# A nanobody against CbpM, step by step

The surface this nanobody covers on CbpM, a chaperone modulatory protein from Burkholderiales, combines an extended loop with neighbouring helices, where acidic side chains lie among nonpolar and uncharged polar ones. The structures here are models, so every effect on binding is a prediction rather than a measurement.

The target: MIATVLKSFPMDDSVLLSLQDIMRGCAQPETWVIELVQAGILEPLPAQAASPSEWRFASQALFTARAAWRLQHDLGVNLEGAALALDLISQLAELRAKLVRAGIEND

The starting nanobody: EVQLVESGGGLVQAGGSLRLSCAASGSTLGIRRRGWYRQAPGKQRVVVASILKDGIIEYSNSVKGRFTISRDNAKNTVYLQMNSLKPEDTAVYYCWLRRAFGEEYWGQGTQVTVSS

In silico complex, binder last:
Amino acid sequence: MIATVLKSFPMDDSVLLSLQDIMRGCAQPETWVIELVQAGILEPLPAQAASPSEWRFASQALFTARAAWRLQHDLGVNLEGAALALDLISQLAELRAKLVRAGIEND
Amino acid sequence: EVQLVESGGGLVQAGGSLRLSCAASGSTLGIRRRGWYRQAPGKQRVVVASILKDGIIEYSNSVKGRFTISRDNAKNTVYLQMNSLKPEDTAVYYCWLRRAFGEEYWGQGTQVTVSS
């Protein structure tokens, strides 16, 4: 339901977030955002940036970063645990989508 | 594990076109990014184009407007359409894929040679 409200824009019109946008949206310092990238929680553009100041992120990156923060704060997991949890959640969503397409599972 | 197989490389004259393909087999869950790198003789391997899971596409400045990356999720395949080729595009082109935790997978590489 929530996913159907957020439409992707054409590639050329995508709104990209800066490192500072992520910092502000999570109320966290630069070092924390760098750790999210190093842990593989966030995927920056370009793939081969010379410095974090060149990084840009898809708009859903803010949602992912906030989820990582909540896992660290609400559940007390370290960053590596948050990365694992987020990856498993994403993989479950992928599998559910495949099952729905095959007519095995609803919702 | 994931296996990546490139095809479509070869020799072409300047101004010509080539289309590279990269089929992925094995487990493809959790793919976060895939694309193409190239390595010219004596140079570092550099990104050419990539596509994120959500569909956002990146091109290096040297190929923007000439190359197009696309994907066919049903076939687990990524394509690189290379138009208006220049001798400077001569390199080994590698298909590349990244999953969680920094897991990266590379194809064997396919040679693209652009003669003047």

Numbering runs sequentially along each chain, without an antibody numbering scheme. Every replacement is in the binder and is judged against the best design so far.

## 1. Arg33Ile

Would the binder bind better or worse after Arg33Ile? Far worse, the prediction says. In CDR1, Arg33 forms a salt bridge with the target's Glu43, hydrogen-bonds to the Pro44 backbone and rests against Ala47. Short, branched isoleucine may fit this loop poorly, but no reliable pose emerges to show how.

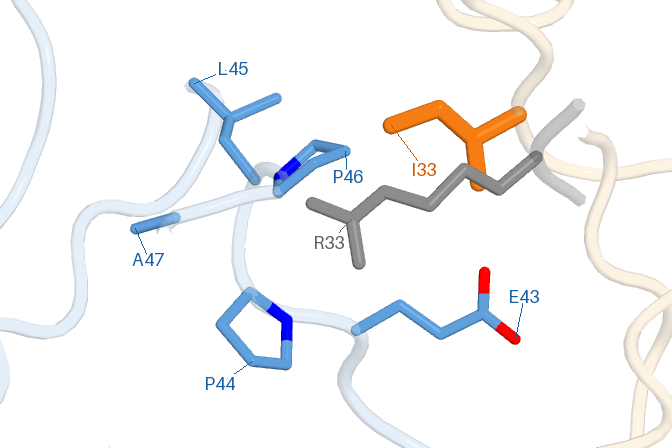
Arg33Ile beside target residues Glu43 to Ala47, with the old side chain gray, the new one orange and the target blue. Throughout, dashed lines are the polar contacts of just the one model drawn; the text follows the consensus of the predictions, so the two can differ.

## 2. Leu29Met + Asp54Pro

Does Leu29Met + Asp54Pro favour or disfavour binding? It is predicted to disfavour it strongly. Leu29, in CDR1, lies against the target's Gln91, Glu94 and Leu95, while Asp54, in CDR2, grazes Ala58 and Gln60. Methionine could loosen the fit, or proline distort CDR2; the uncertain model cannot tell us which.

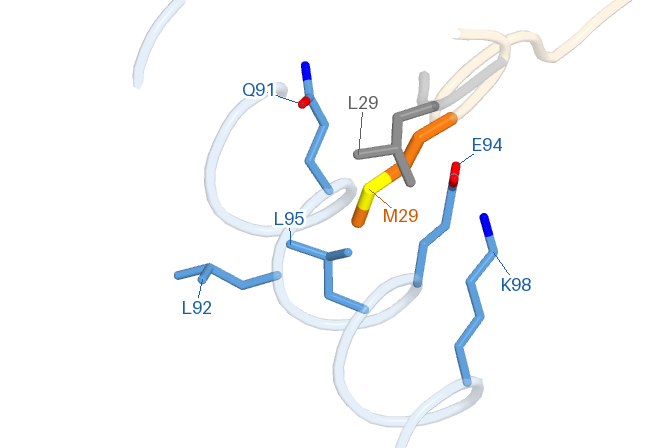
Leu29Met, overlaid on the earlier pose, near the target's Gln91, Glu94 and Leu95.

## 3. Ile57Val

Consider Ile57Val. Does it raise, lower or preserve binding? It is expected to preserve it. Neither side chain at this CDR2 position touches the target steadily, so losing a carbon plausibly costs little. Neighbouring Glu58 gains contact with the target's Leu45, but the replacement is not kept.

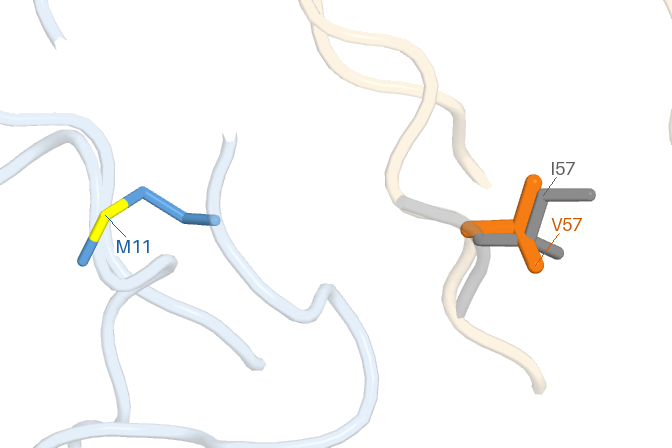
Ile57Val with the target's Met11.

## 4. Leu52Ala + Ala100Val

Is binding better or worse after Leu52Ala + Ala100Val? Much worse, by prediction. Leu52, in CDR2, meets the target's Leu45, and Ala100, in CDR3, sits against Asp87. The variant cannot be placed with confidence. Shrinking one side chain may leave a gap, and enlarging the other may cause crowding.

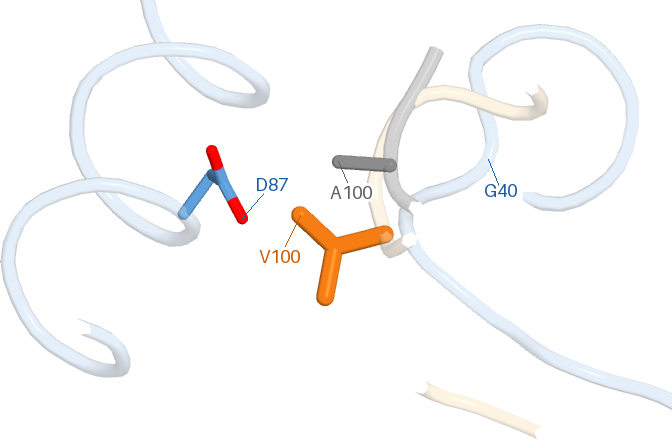
Ala100Val, overlaid on the earlier pose, near the target's Gly40 and Asp87.

## 5. Asp54Glu

Does Asp54Glu help or hinder binding? It is predicted to help. Aspartate only brushes the target's Ala58 and Gln60, whereas glutamate settles against both, probably because an extra methylene carries the same charge farther. The binder's Ile56 also gains the target's Leu16, although Lys53 stops packing against Glu94. This becomes the best design so far.

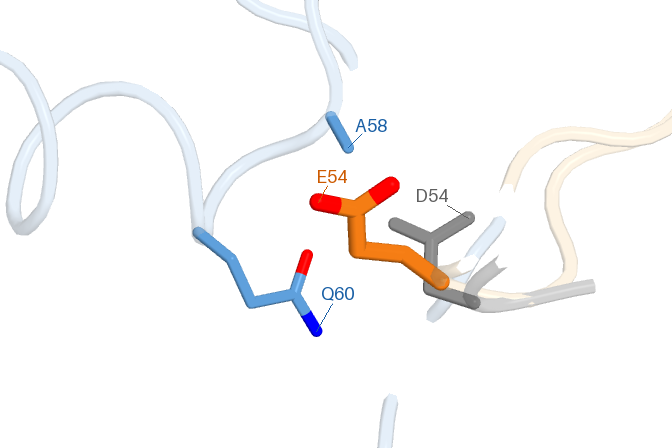
Asp54Glu beside the target's Ala58 and Gln60.

## 6. Leu52Phe

Now take Leu52Phe. Does binding rise, fall or hold? It is expected to fall sharply. Leucine now touches the target's Glu43 as well as Leu45. Phenylalanine is also hydrophobic, but its rigid ring may be too bulky here, and no dependable complex emerges.

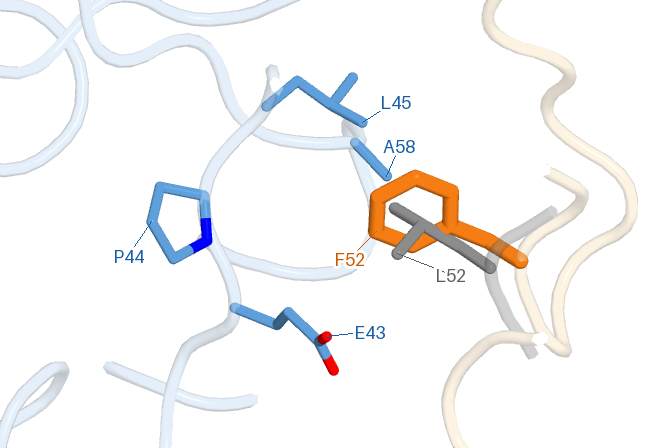
Leu52Phe near the target's Glu43, Pro44 and Leu45.

## 7. Leu29Tyr

Would the binder hold the target more or less tightly after Leu29Tyr? Less tightly, according to the model. Of leucine's three target partners, Gln91, Glu94 and Leu95, tyrosine keeps only Gln91. The backbone hydrogen bond from the binder's Gly30 to Glu94 also disappears, suggesting that the ring unsettles CDR1 on this helix.

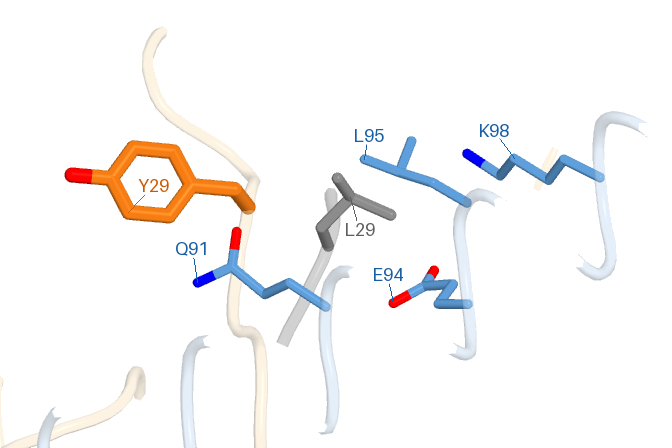
Leu29Tyr beside the target's Gln91, Glu94 and Leu95.

## 8. Gly30Arg + Phe101Gly

Does Gly30Arg + Phe101Gly favour or disfavour binding? The prediction is heavily unfavourable. Arg30 keeps the backbone bond to the target's Glu94, touches Gln91 and adds a salt bridge to Asp87. In CDR3, however, Phe101 covers the target's Ala83 and Leu84, whereas glycine merely skims Ala39 and Gly40. Lost hydrophobic packing may outweigh the new charge pair, though the two effects are not separated.

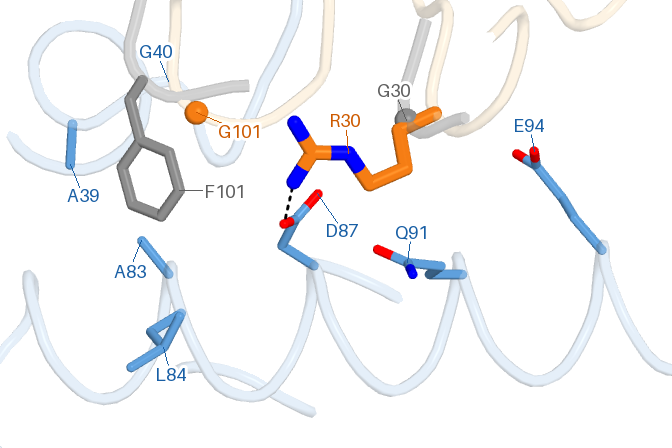
Gly30Arg + Phe101Gly with the target's Ala83, Leu84, Asp87, Gln91 and Glu94.

## 9. Glu58Lys + Phe101Leu

Consider Glu58Lys + Phe101Leu. Is binding raised, lowered or preserved? Greatly lowered, the model suggests. Glu58 lies along the target's Leu45 and Pro46 and hydrogen-bonds to the Ala47 backbone. Lysine reverses its charge, while leucine offers the target's Ala83 and Leu84 less surface than phenylalanine. Either could matter, and the pose is too uncertain to decide.

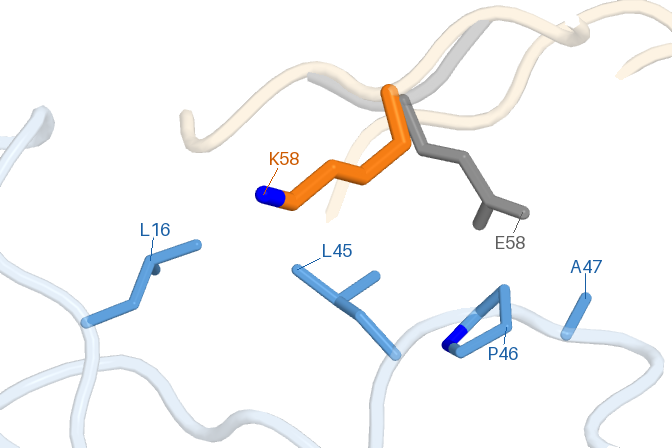
Glu58Lys, overlaid on the earlier pose, near the target's Leu45, Pro46 and Ala47.

## 10. Gly30Val

Would the binder do better or worse with Gly30Val? Worse, in the prediction. Valine retains the backbone bond to the target's Glu94 and adds contact with Ser90 and Gln91. Yet the binder's Leu29 loses Gln91, and Lys53 loses its hydrogen bond to Ser90. The added side chain seems to gain contacts at its neighbours' expense.

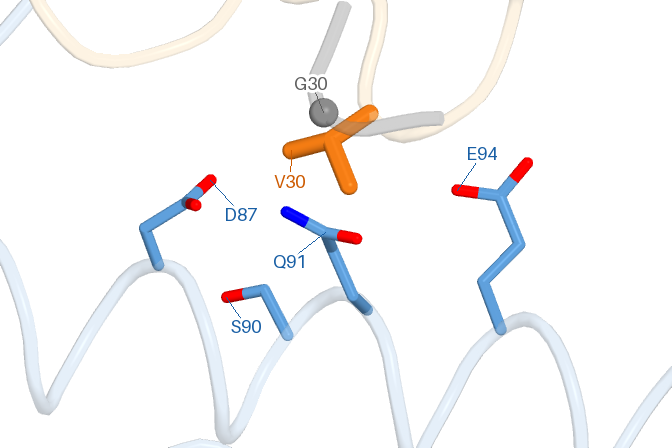
Gly30Val beside the target's Ser90, Gln91 and Glu94.

## 11. Ala100Val + Phe101Thr

Does Ala100Val + Phe101Thr work for or against binding? Strongly against, as computed. Valine adds bulk beside the target's Asp87, and small, polar threonine replaces the ring covering Ala83 and Leu84. Both are plausible costs, but there is no trustworthy pose to inspect.

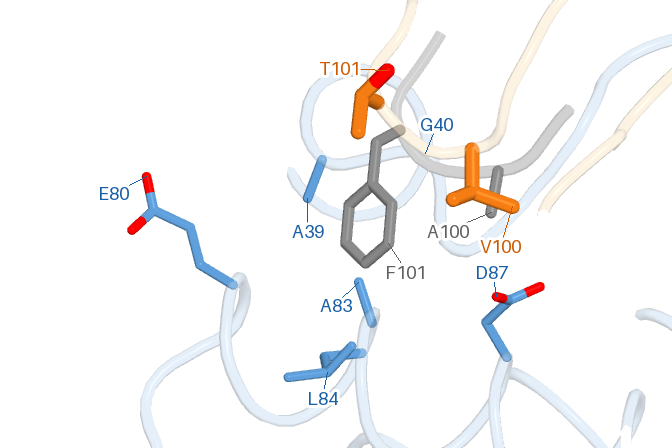
Ala100Val + Phe101Thr near the target's Ala83, Leu84 and Asp87.

## 12. Ile56Val + Arg99Gly

Take Ile56Val + Arg99Gly. Does binding rise, fall or hold? A steep fall is predicted. In CDR2, Val56 keeps the target's Ala58 but trades Leu16 and Leu45 for Asp13. Arg99 only grazes the target's Gln91, and glycine makes no lasting contact. The binder's Gly30, Glu54 and Phe101 each lose a contact too, perhaps reflecting thinner hydrophobic packing or a floppier CDR3.

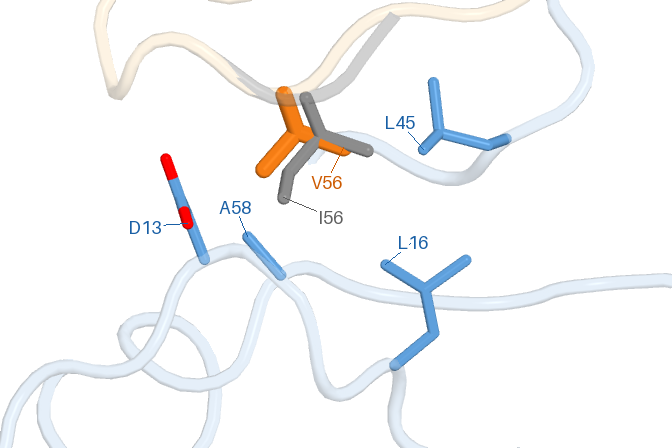
Ile56Val among the target's Asp13, Leu16, Leu45 and Ala58.

## 13. Glu58Asp + Gly102Lys

Is binding better or worse after Glu58Asp + Gly102Lys? Better, the model says. Asp58 gives up the target's Pro46 but keeps Leu45 and the bond to the Ala47 backbone. In CDR3, where Gly102 has no steady partner, lysine hydrogen-bonds to the target's Val37 backbone and lies against Gln38 and Gly40. That added reach may explain the gain, though neither replacement is tested alone. Both are carried forward.

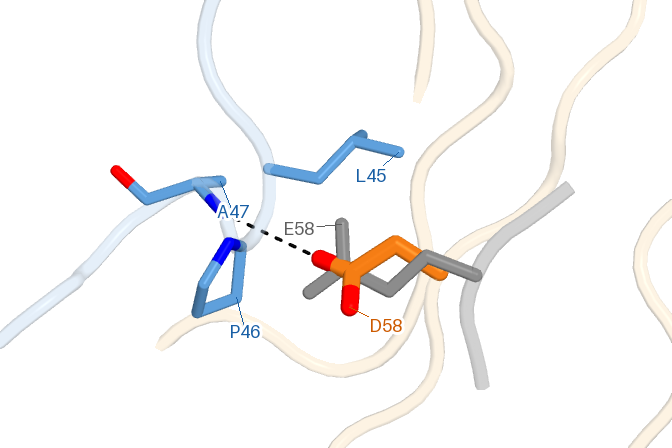
Glu58Asp beside the target's Leu45, Pro46 and Ala47.

## 14. Arg33Met

Does Arg33Met favour or disfavour binding? It is predicted to favour it. Methionine gives up the salt bridge to the target's Glu43 and the bond to Pro44, and nestles against Glu43, Leu45 and Ala47. Nearby, the binder's Trp96 gains Ala47, Leu52 gains Glu43 and Arg45 makes a backbone bond to Gln48, while Val47 and Asp58 lose their links to Ala47.

Why might methionine suit a site where isoleucine did not? Like arginine, it is long and flexible, so shape may matter more than charge, although the surrounding design has also changed. Met33 stays in the best design so far.

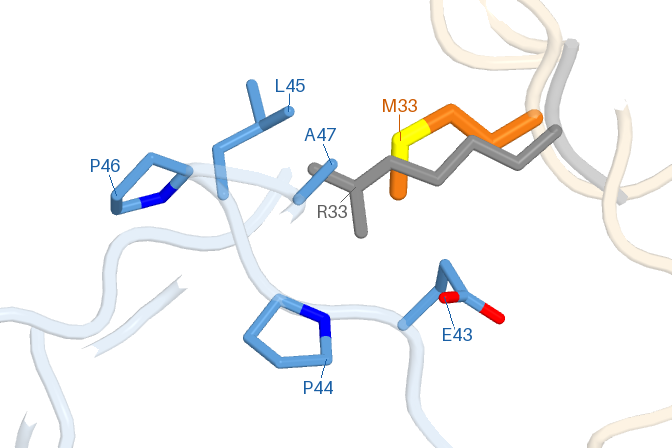
Arg33Met against target residues Glu43 to Ala47.

## 15. Leu29Lys

Consider Leu29Lys. Does it raise, lower or preserve binding? It is expected to lower it greatly. Leucine's packing against the target's Gln91, Glu94 and Leu95 dwindles to glancing contact with Leu95 and Lys98. The binder's Gly30 loses its backbone bond, and Met33 and Leu52 each shed a contact, though Phe101 gains Asp87. As with tyrosine, leucine's compact, nonpolar fit seems hard to replace.

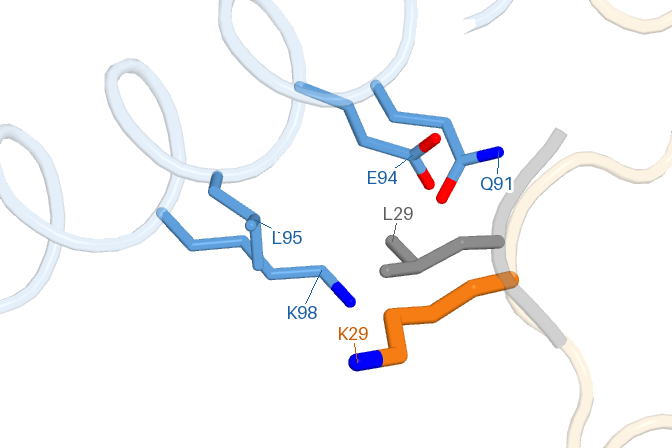
Leu29Lys near the target's Gln91, Glu94, Leu95 and Lys98.

## 16. Leu52Gly + Arg98Lys

Would binding be better or worse after Leu52Gly + Arg98Lys? Far worse, by prediction. Glycine abandons the target's Glu43 and Leu45. In the binder's CDR3, Lys98 keeps the salt bridge to Glu43 but lacks arginine's bond to the Ala47 backbone. The pose shifts: Met33 moves from the target's Leu45 and Ala47 to Pro46, Val47 gains Pro46 and Ala47, and Tyr37 loses Gln48. Either replacement could have loosened the hold on this loop.

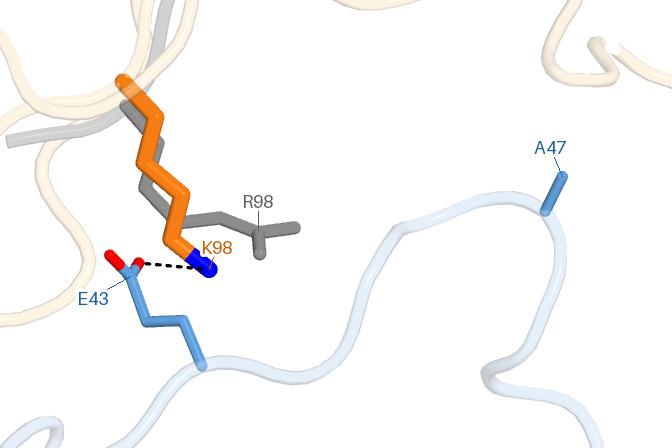
Arg98Lys beside the target's Glu43 and Ala47.

## What this target wants

The overall best design comes from step 14 and carries Arg33Met + Asp54Glu + Glu58Asp + Gly102Lys. It has a confidently modelled interface and is predicted to bind far better than the start.

Its sequence: EVQLVESGGGLVQAGGSLRLSCAASGSTLGIRMRGWYRQAPGKQRVVVASILKEGIIDYSNSVKGRFTISRDNAKNTVYLQMNSLKPEDTAVYYCWLRRAFKEEYWGQGTQVTVSS

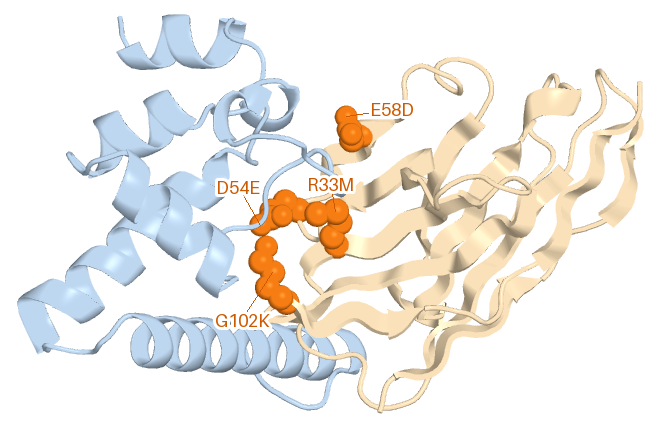
The final complex, with the target pale blue, the binder pale orange and the side chains that differ from the start as orange spheres.

Along the target's Glu43 to Gln48 loop, the predictions favour flexible methionine at binder position 33 and leucine at 52. The best design also keeps Ile56 and an acidic residue at 58 against the target's Leu45, with Arg98 pairing with Glu43. The binder's Arg32 bridges to Asp87, and framework residues Tyr37, Arg45 and Val47 hold Gln48, though these four are never varied.

On the helices, the predictions favour leucine at 29, glycine at 30 and glutamate's reach at 54. Paired replacements suggest, less firmly, a small residue at 100, an aromatic ring at 101 and lysine at 102.

They argue against isoleucine at 33, tyrosine or lysine at 29, valine at 30, phenylalanine at 52 and, more tentatively, shrinking 52, 56 or 101. Despite the target's acidic residues, close fit appears to count for more than an extra salt bridge.